The target is formamidopyrimidine-DNA glycosylase from Anaerovibrio lipolyticus.

Target sequence: MGTLYAMPIDELWRISGLSSMGPEPLSDDFTLEYLITGLKKRKGNIKALLLNQQFIGGLGNIYVDECLAIAGIRPERSADSITNEESARLFCAINRVIHEGIEHGGTTFRDYRDGVGQSGTHQFHLYVYGRKSLPCLKCGTPIIKTEVAGRGTHYCPNCQQ

Starting nanobody, numbered sequentially along the chain: QVQLQESGGGSVQAGGSLKLSCAASGRTSGIYYYGWFRQAPGQDREFVATIDISGFTNYADSVKGRFTISRDNAKNTGYLQMNSLKPEDTAVYYCAATQIRGIDGDDEETYWGQGTQVTVSS

A model of the two together, with the target as the first chain:
């Protein structure tokens, strides 16, 4: 979503080619069955799939790393290798991360501005993102930064499998 | 892009206190974390404390209850209050700051200071 339109986003998605955007977390259209089914169809890495706005609308780089950390899933895993138990944890993590982002007031990654607006002060504390070499909040293992799907990627090598 | 300058180090007797400062200059918008690490001679660098933009803190077990990390966002400065110092706290203390900027947080980078010596004599 690199371009913003002048009309409400939900109306854009109904009227234009944006109707191919995936369901947004916390909406009735984003269900565990949707996630399980979508993951089983695909062999690409899980992080790339979660960043795909045609699969799930509204997840950016920070939130994908956070969701995978909460769910205990390595970001390079093949999407079709994600078990139903892992999918259930991921589903809950996605909704939790989005909900917490909204509650911390403020600017969310759903608020975009063309040519202005940078990622500002983050709304909730992060578990892995930007924490290279800092201890994992669960187990104390230093967080690793690498590159997955062409993006800077942070994970706990102990908690995420 | 961001420069970090530590200050407040020095020598103190066991049981004493010091307060370290980490002043950030340059393009300082978006500093999400300040962190402190330390390195004693012949040892690996170890994590001491971190604080995020909202004030959430995390400490190494060895310093919990004795050290307090804080930050002043208006001054772009992080602090480490060190109380009840022990000889084993002797080390060079390094400030780190992680900047998260850009759409989707894509501009993430960590900067390090040059270090300040803390020496605790028995």
């Amino acid at each position: 979503m690199g371009t913003l339109y002048a009309m409400p986003i939900d109306e854009l998605w109904r009227i234009s080619g944006l109707s191919s955007m995936g369901p947004e977390p916390l909406s009735d259209d984003f269900t565990l069955e949707y996630l399980i089914t979508g993951l089983k169809k695909r062999k690409g890495n899980i992080k790339a799939l979660l960043l795909n706005q045609q699969f799930i609308g509204g997840l950016g780089n920070i939130y994908v790393d956070e969701c995978l950390a909460i769910a205990g899933i390595r970001p390079e895993r093949s999407a079709d290798s994600i078990t139903n138990e892992e999918s259930a944890r991921l589903f809950c993590a996605i909704n939790r991360v989005i909900h917490e982002g909204i509650e911390h007031g403020g600017t969310t990654f759903r608020d975009y501005r063309d040519g202005v607006g940078q990622s500002g002060t983050h709304q909730f504390h992060l578990y892995v993102y930007g924490r290279k070499s800092l201890p994992c909040l669960k187990c104390g293992t230093p967080i690793i930064k690498t590159e997955v799907a062409g993006r800077g990627t942070h994970y706990c090598p102990n908690c995420q499998q | 892009q961001v420069q970090l300058q530590e200050s407040g180090g020095g020598s103190v007797q066991a049981g004493g206190s010091l307060k370290l400062s980490c002043a950030a200059s340059g393009r300082t918008s978006g500093i999400y974390y300040y962190g402190w690490f330390r390195q004693a001679p012949g040892q690996d660098r170890e994590f001491v404390a971190t604080i995020d933009i909202s004030g959430f803190t995390n400490y190494a077990d060895s310093v919990k209850g004795r050290f307090t990390i804080s930050r002043d966002n208006a001054k772009n400065t992080g602090y480490l209050q060190m109380n009840s110092l022990k000889p084993e706290d002797t080390a060079v203390y390094y400030c780190a700051a992680t900047q998260i900027r850009g759409i989707d947080g894509d501009d993430e980078e960590t900067y390090w200071g040059q270090g300040t010596q803390v020496t605790v004599s028995s």

All structures and outcomes here are computed predictions, and none has been checked by experiment.

Round 1 changed the nanobody's Gly30 to Glu in CDR1 and Ile53 to Pro in CDR2, and was disfavored by the calculation. Neither original residue had a steady hold on the target, while both replacements lay against its Arg113. Those added contacts did not explain the setback, and the starting design remained the reference for comparison.

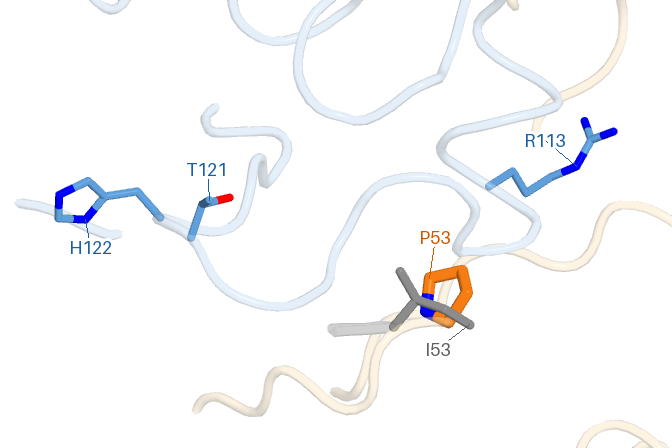
Ile53 to Pro near Arg113, Thr121 and His122, with the old side chain gray, the new one orange and target residues blue. These views use one predicted model apiece and draw its polar contacts as dashes; the text counts only contacts that most of the models share.

Round 2 made two CDR2 edits, Phe56 to Leu and Asn58 to Tyr, and was predicted to bind better. Leu56 kept the contact with the target's His125 but gave up Leu137. Where Asn58 had only grazed the target, the larger Tyr58 covered its Pro135 and Leu137, a nonpolar patch suited to a ring. The binder's Tyr33 also reached target Leu134. Both edits entered the reference, with their separate contributions unknown.

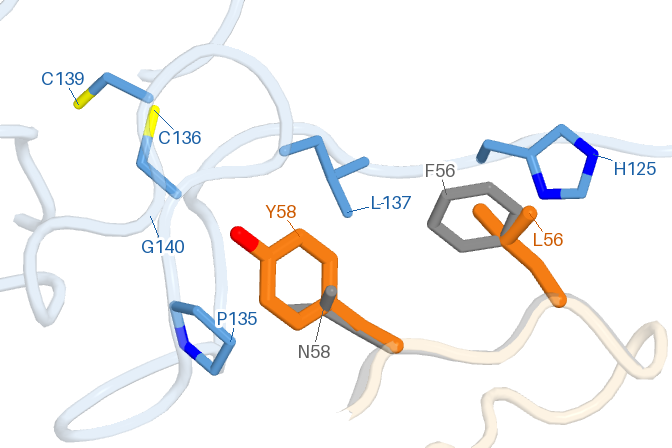
Asn58 to Tyr and Phe56 to Leu near His125, Pro135 and Leu137, with the old binder laid onto the new pose.

Round 3 applied Gly30 to Glu and Ile53 to Pro to this new reference, and the calculation strongly disfavored them. Gly30 had been brushing the target's Arg113, and Ile53 had no stable partner. The variant could not be placed reliably, so no new contacts could be read.

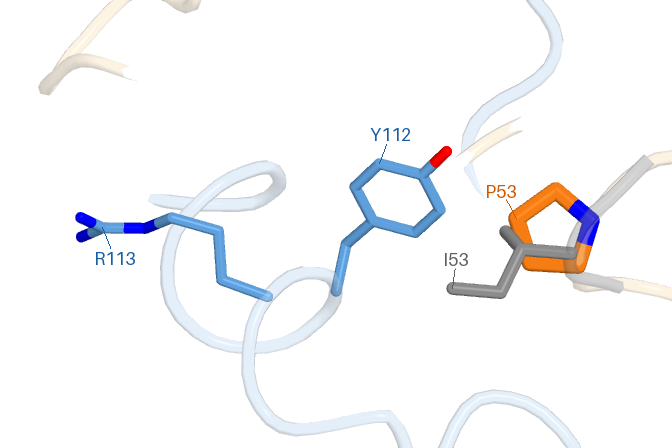
Ile53 to Pro near the target's Tyr112 and Arg113.

Round 4 combined Thr28 to Ile and Tyr32 to Leu in CDR1 with Glu108 to Lys in CDR3. Predicted binding was much worse, and the pose was uncertain. Thr28 had no steady contact, Tyr32 had rested against the target's Phe109 and Leu126, and Glu108 had formed a salt bridge with its Lys145. Putting a positive charge opposite that lysine was a plausible cause, though it was not tested alone.

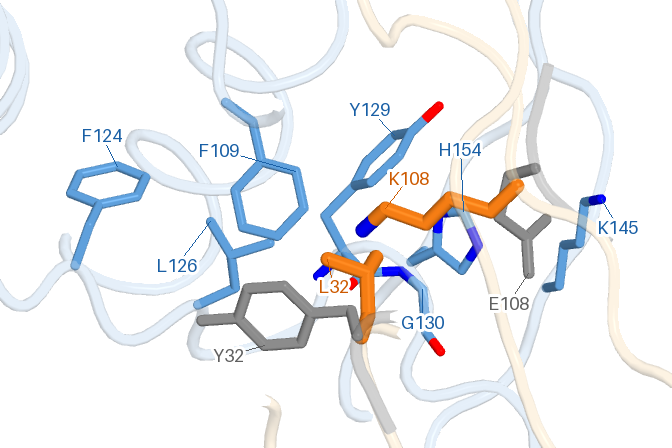
Tyr32 to Leu and Glu108 to Lys, laid onto the earlier pose near Phe109, Leu126 and Lys145.

In round 5, Gly30 to Asp and Gly105 to Ile in CDR3 were heavily disfavored, leaving no dependable model of the complex. Gly30 had only skimmed the target's Arg113, but the backbone of Gly105 had hydrogen-bonded to its Tyr129. A bulky, branched residue may have been unable to make that close approach.

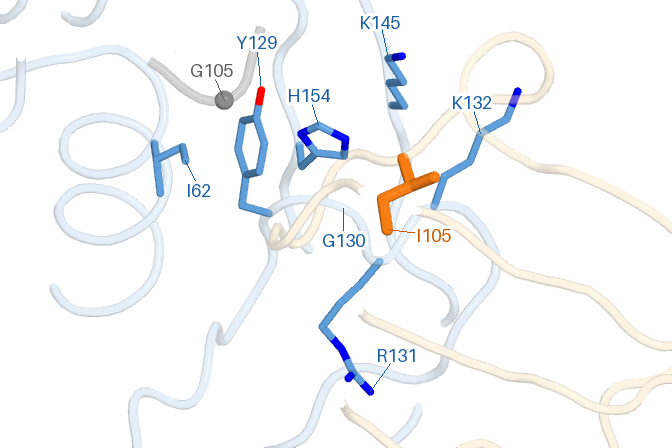
Gly105 to Ile, laid onto the earlier pose near Tyr129 and Gly130.

Round 6 brought together Gly30 to Glu, Tyr32 to Val and Ile53 to Pro, and the calculation favored the trio. Glu30 formed a salt bridge with the target's Arg113. Position 32 traded the target's Phe109 and Leu126 for its Tyr112 and Arg113, which Pro53 also touched. The binder's Asp52 gained a hydrogen bond to Tyr112, and the backbone of its Ile100 gained one to Arg113.

Only Val32 separated this variant from round 3, so it made the difference in this setting, perhaps by leaving room for Tyr112 and Arg113 to settle against the loops. All three edits were carried forward.

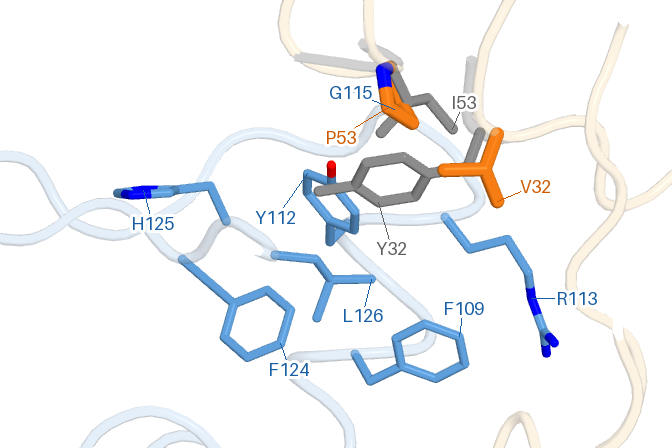
Tyr32 to Val and Ile53 to Pro near Phe109, Tyr112, Arg113 and Leu126.

Round 7 tried Tyr33 to Thr in CDR1, Leu56 to Ser and Arg101 to Val in CDR3. The variant was predicted to bind much worse and had no trustworthy pose. Tyr33 had hydrogen-bonded to the backbone of target Tyr129 and covered Gly130, Arg131 and Leu134, a span threonine could hardly match. Leu56's contact with target Leu137 and Arg101's light touch on Arg113 were also at stake, so the blame could not be assigned.

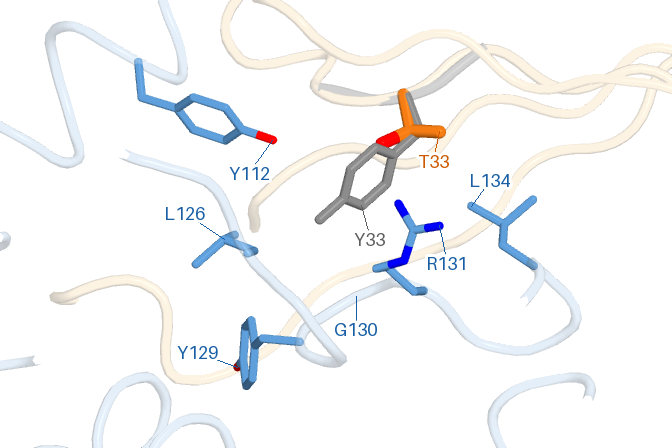
Tyr33 to Thr, laid onto the earlier pose near Tyr129, Arg131 and Leu134.

Round 8, with Val32 to Tyr, Pro53 to Val and Gly105 to Ser, was disfavored. The pose shifted: Tyr32 returned to the target's Leu126, Val53 found no steady partner, and the binder's Glu30 and Asp52 lost contacts with Arg113 and Tyr112, respectively. Ser105 kept the backbone bond to target Tyr129, so the visible damage lay in the arrangement built in round 6.

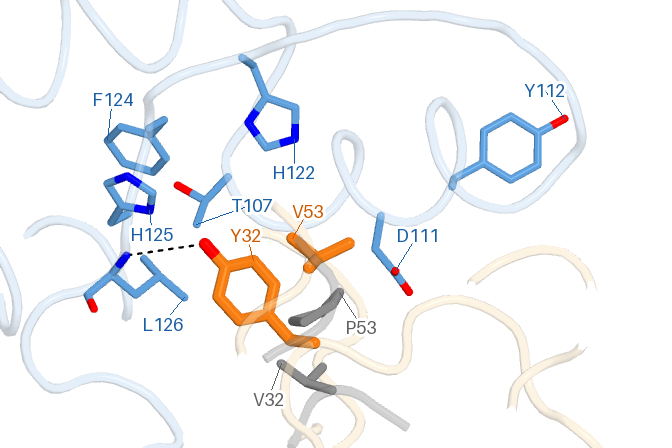
Val32 to Tyr and Pro53 to Val near Tyr112, His125 and Leu126.

Round 9 changed Ile103 to Ala in CDR3, and predicted binding stayed about the same. Isoleucine had leaned on the target's Arg110, whereas alanine only brushed it and Phe109. That contact apparently contributed little, and the reference kept Ile103.

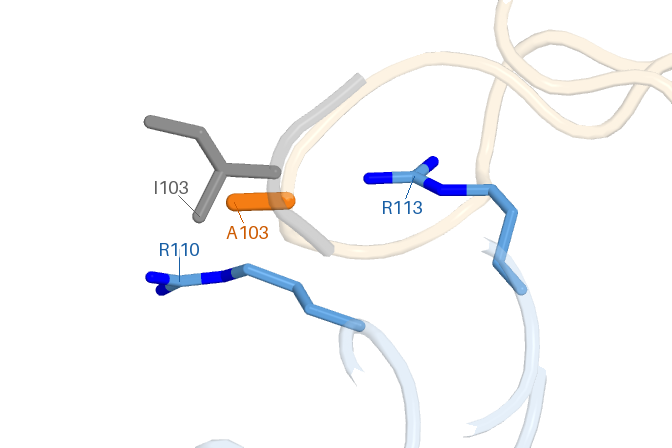
Ile103 to Ala near the target's Arg110 and Arg113.

Three CDR3 edits made up round 10: Thr98 to Leu, Ile103 to Trp and Asp107 to Val. The calculation strongly disfavored them and gave no reliable placement. Thr98 had sat against the target's Gly130 and Ile103 against its Arg110, while Asp107 had no stable contact. Added bulk may have crowded the interface or reshaped the loop.

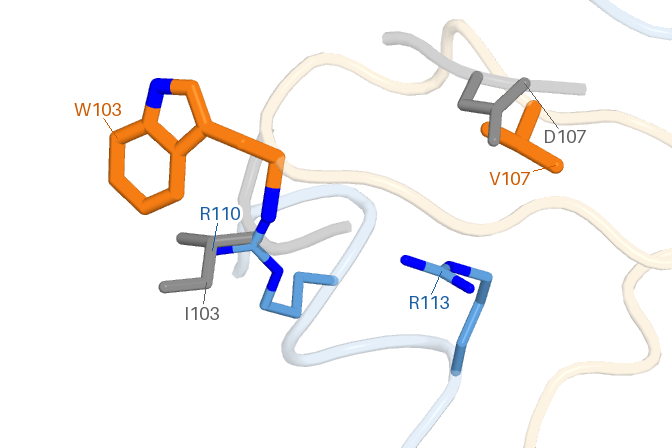
Ile103 to Trp and Asp107 to Val, with the target's Arg110 and Arg113.

In round 11, Asp104 to Ile in CDR3 was predicted to bind far worse, with the pose left unresolved. Asp104 had bridged to target Arg151 in the starting design, but by now merely grazed Ile62, too little to explain the drop. The loop may have needed aspartate for its shape or charge.

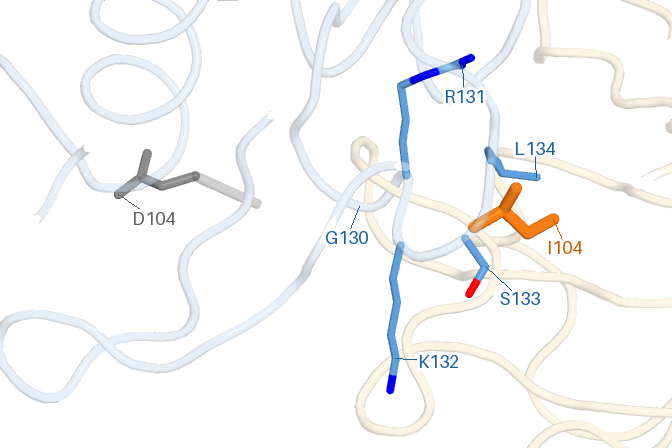
Asp104 to Ile, laid onto the earlier pose near Arg131, Lys132 and Ser133.

Round 12 changed Asp52 to Trp in CDR2. It was sharply disfavored, and no credible pose emerged. The small carboxylate had nestled against the target's Tyr112 and hydrogen-bonded to it. Tryptophan could not accept such a bond and was probably too large for the space.

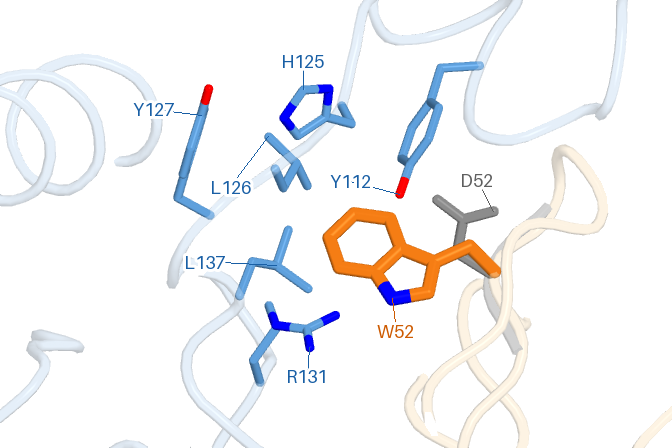
Asp52 to Trp, laid onto the earlier pose near Tyr112 and His125.

Predicted binding was much worse for round 13's edit, Thr50 to Ile in CDR2. Threonine had rested on the target's Leu134, and the variant could not be positioned with confidence. Although a leucine neighbor might seem to invite a more hydrophobic residue, the result suggested little spare room or a role for the hydroxyl.

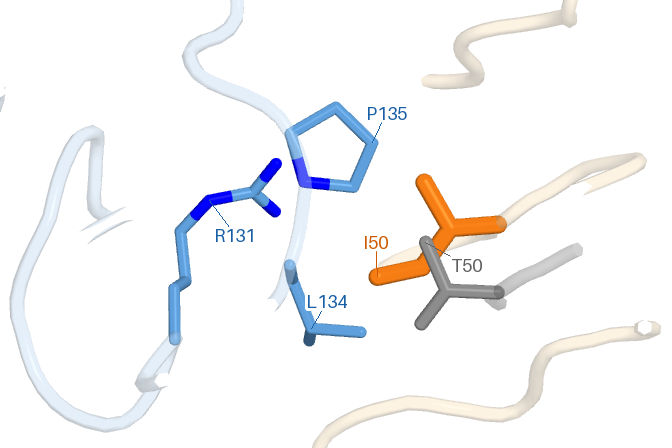
Thr50 to Ile near Arg131, Leu134 and Pro135.

Round 14 tested Arg101 to Tyr, which the calculation disfavored. Both residues only skimmed the target's Arg113, but the surroundings changed. The binder's Glu30 lost its salt bridge to Arg113, Gly102 lost its backbone bond to the same residue, and Phe37 left target Ser133. New contacts from Tyr58 to target Gly140 and from Asp106 to target Tyr129 evidently did not compensate.

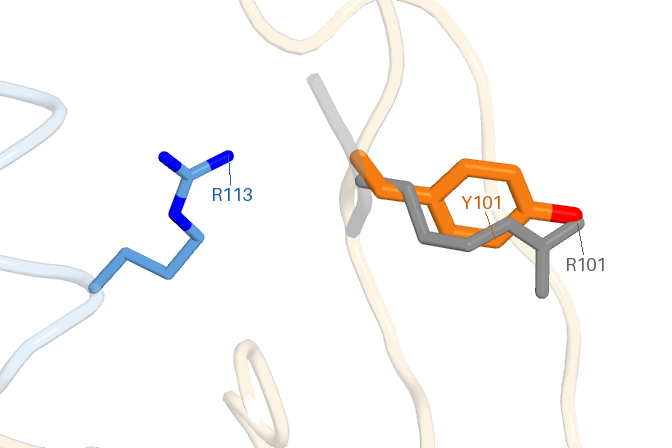
Arg101 to Tyr beside the target's Arg113.

In round 15, Tyr58 to Gln was predicted to bind better. Tyrosine had simply lain against the target's Pro135. Glutamine kept that contact, reached Leu137, and hydrogen-bonded to Arg131 and the backbone of Pro135 and Cys136. Its amide can both donate and accept, and its extra length probably let it reach partners that the original asparagine had barely approached. Gln58 joined the reference.

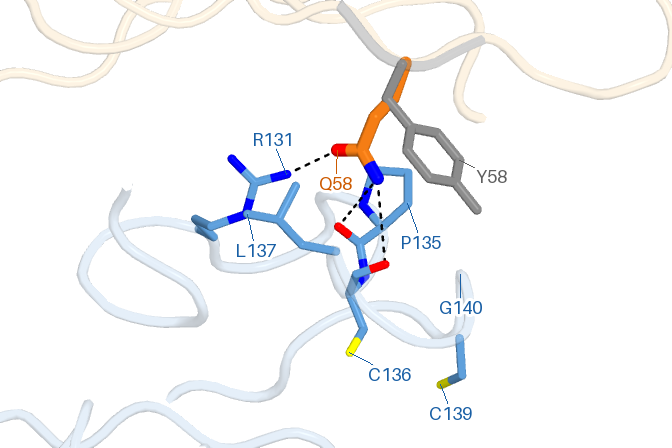
Tyr58 to Gln near Arg131, Pro135, Cys136 and Leu137.

Round 16 altered CDR2 with Asp52 to Asn, Ser54 to Asn and Gln58 to Asp, and was strongly disfavored, with no dependable pose. Asp52 had been hydrogen-bonding to the target's Tyr112 and His125, and Ser54 lightly touching His125. Even these modest swaps changed charge and reach, and Asp58 lacked the donor group that glutamine offered the target's backbone. Any of them could have contributed.

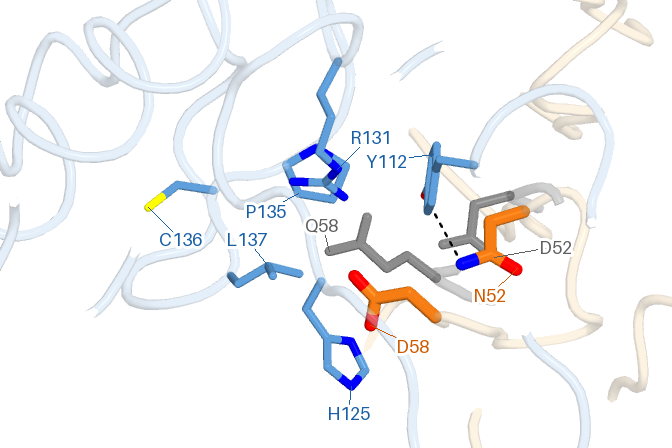
Gln58 to Asp and Asp52 to Asn near Tyr112, His125, Arg131 and Pro135.

Round 17 combined Pro53 to Val, Gln58 to Tyr and Gly105 to Ser, and predicted binding was far worse. Val53 touched the target's Tyr112 but no longer Arg113. Tyr58 covered Pro135 and Leu137 without glutamine's hydrogen bonds, while Ser105 retained the backbone bond to Tyr129. The binder's Asp52 lost its hold on Tyr112, as in round 8, and Phe37 left Ser133, so the cost was probably shared among several sites.

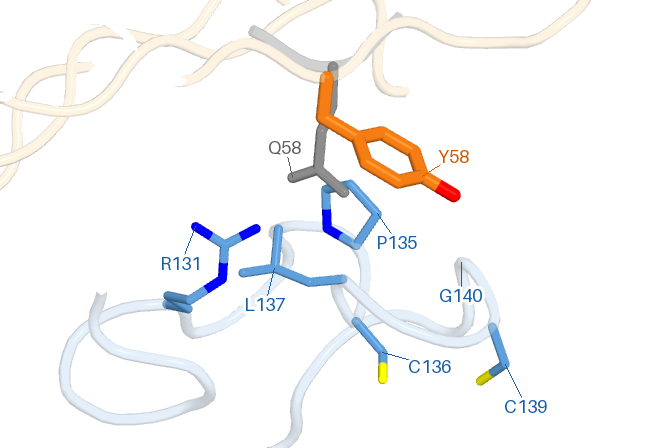
Gln58 to Tyr near Arg131, Pro135, Cys136 and Leu137.

Round 18 made the edits Thr50 to Ser, Leu56 to Tyr and Gly105 to Ser, which were heavily disfavored. Ser50 scarcely reached the target's Leu134, and Tyr56 kept Leu137 but lost His125. Ser105 again held its bond to Tyr129, yet the binder's Tyr33 and Gly102 lost their hydrogen bonds to Tyr129 and Arg113, respectively. Gains by the binder's Ile103 at Arg110 and Asp106 at Arg151 and Gly152 apparently fell short of repaying those losses.

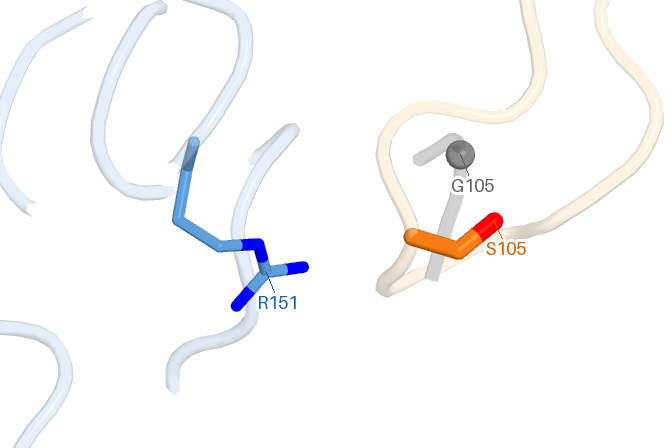
Gly105 to Ser near Arg151, with the old binder laid onto the new pose.

The best design was that of round 15, carrying Gly30 to Glu, Tyr32 to Val, Ile53 to Pro, Phe56 to Leu and Asn58 to Gln. It was predicted to bind far better than the start, with a confidently modelled interface.

Final nanobody: QVQLQESGGGSVQAGGSLKLSCAASGRTSEIVYYGWFRQAPGQDREFVATIDPSGLTQYADSVKGRFTISRDNAKNTGYLQMNSLKPEDTAVYYCAATQIRGIDGDDEETYWGQGTQVTVSS

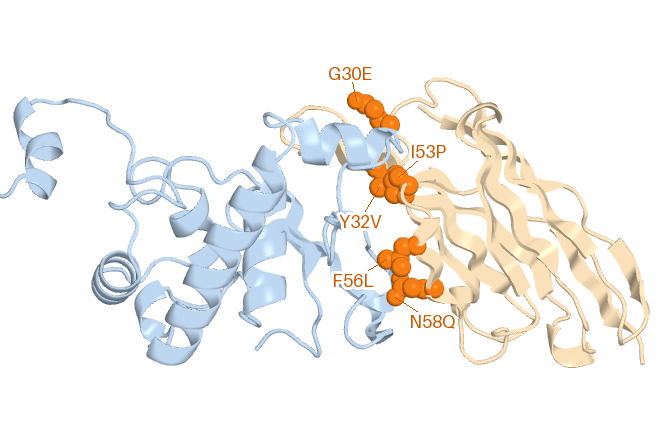
The final complex, with the target pale blue, the binder pale orange and side chains that differ from the start as orange spheres.

The predictions favored a binder that gathered around the target's helical Tyr112 and Arg113, using acidic Glu30 and Asp52, compact Val32 and Pro53, and the backbone of Ile100 and Gly102. The Glu30 and Pro53 pair helped only alongside the smaller residue at 32. Along the target's stretch from Tyr129 to Leu137, the favored design placed aromatic Tyr33, framework Phe37 and Phe47, and small Thr50 around Leu134, with Leu56 against His125 and Leu137 and a long, neutral amide at 58. In CDR3, Gly105 met Tyr129, while acidic Asp106 and Glu108 paired with the target's Arg151 and Lys145.

The clearest things to avoid were added bulk at 50 or 52, isoleucine at 104 and tyrosine at 101, the latter two despite the slight contacts made there. Every variant that replaced Gly105 was also disfavored, as was the one that reversed the charge at 108, though those edits never came alone. Position 103, by contrast, could shrink to alanine with little predicted effect.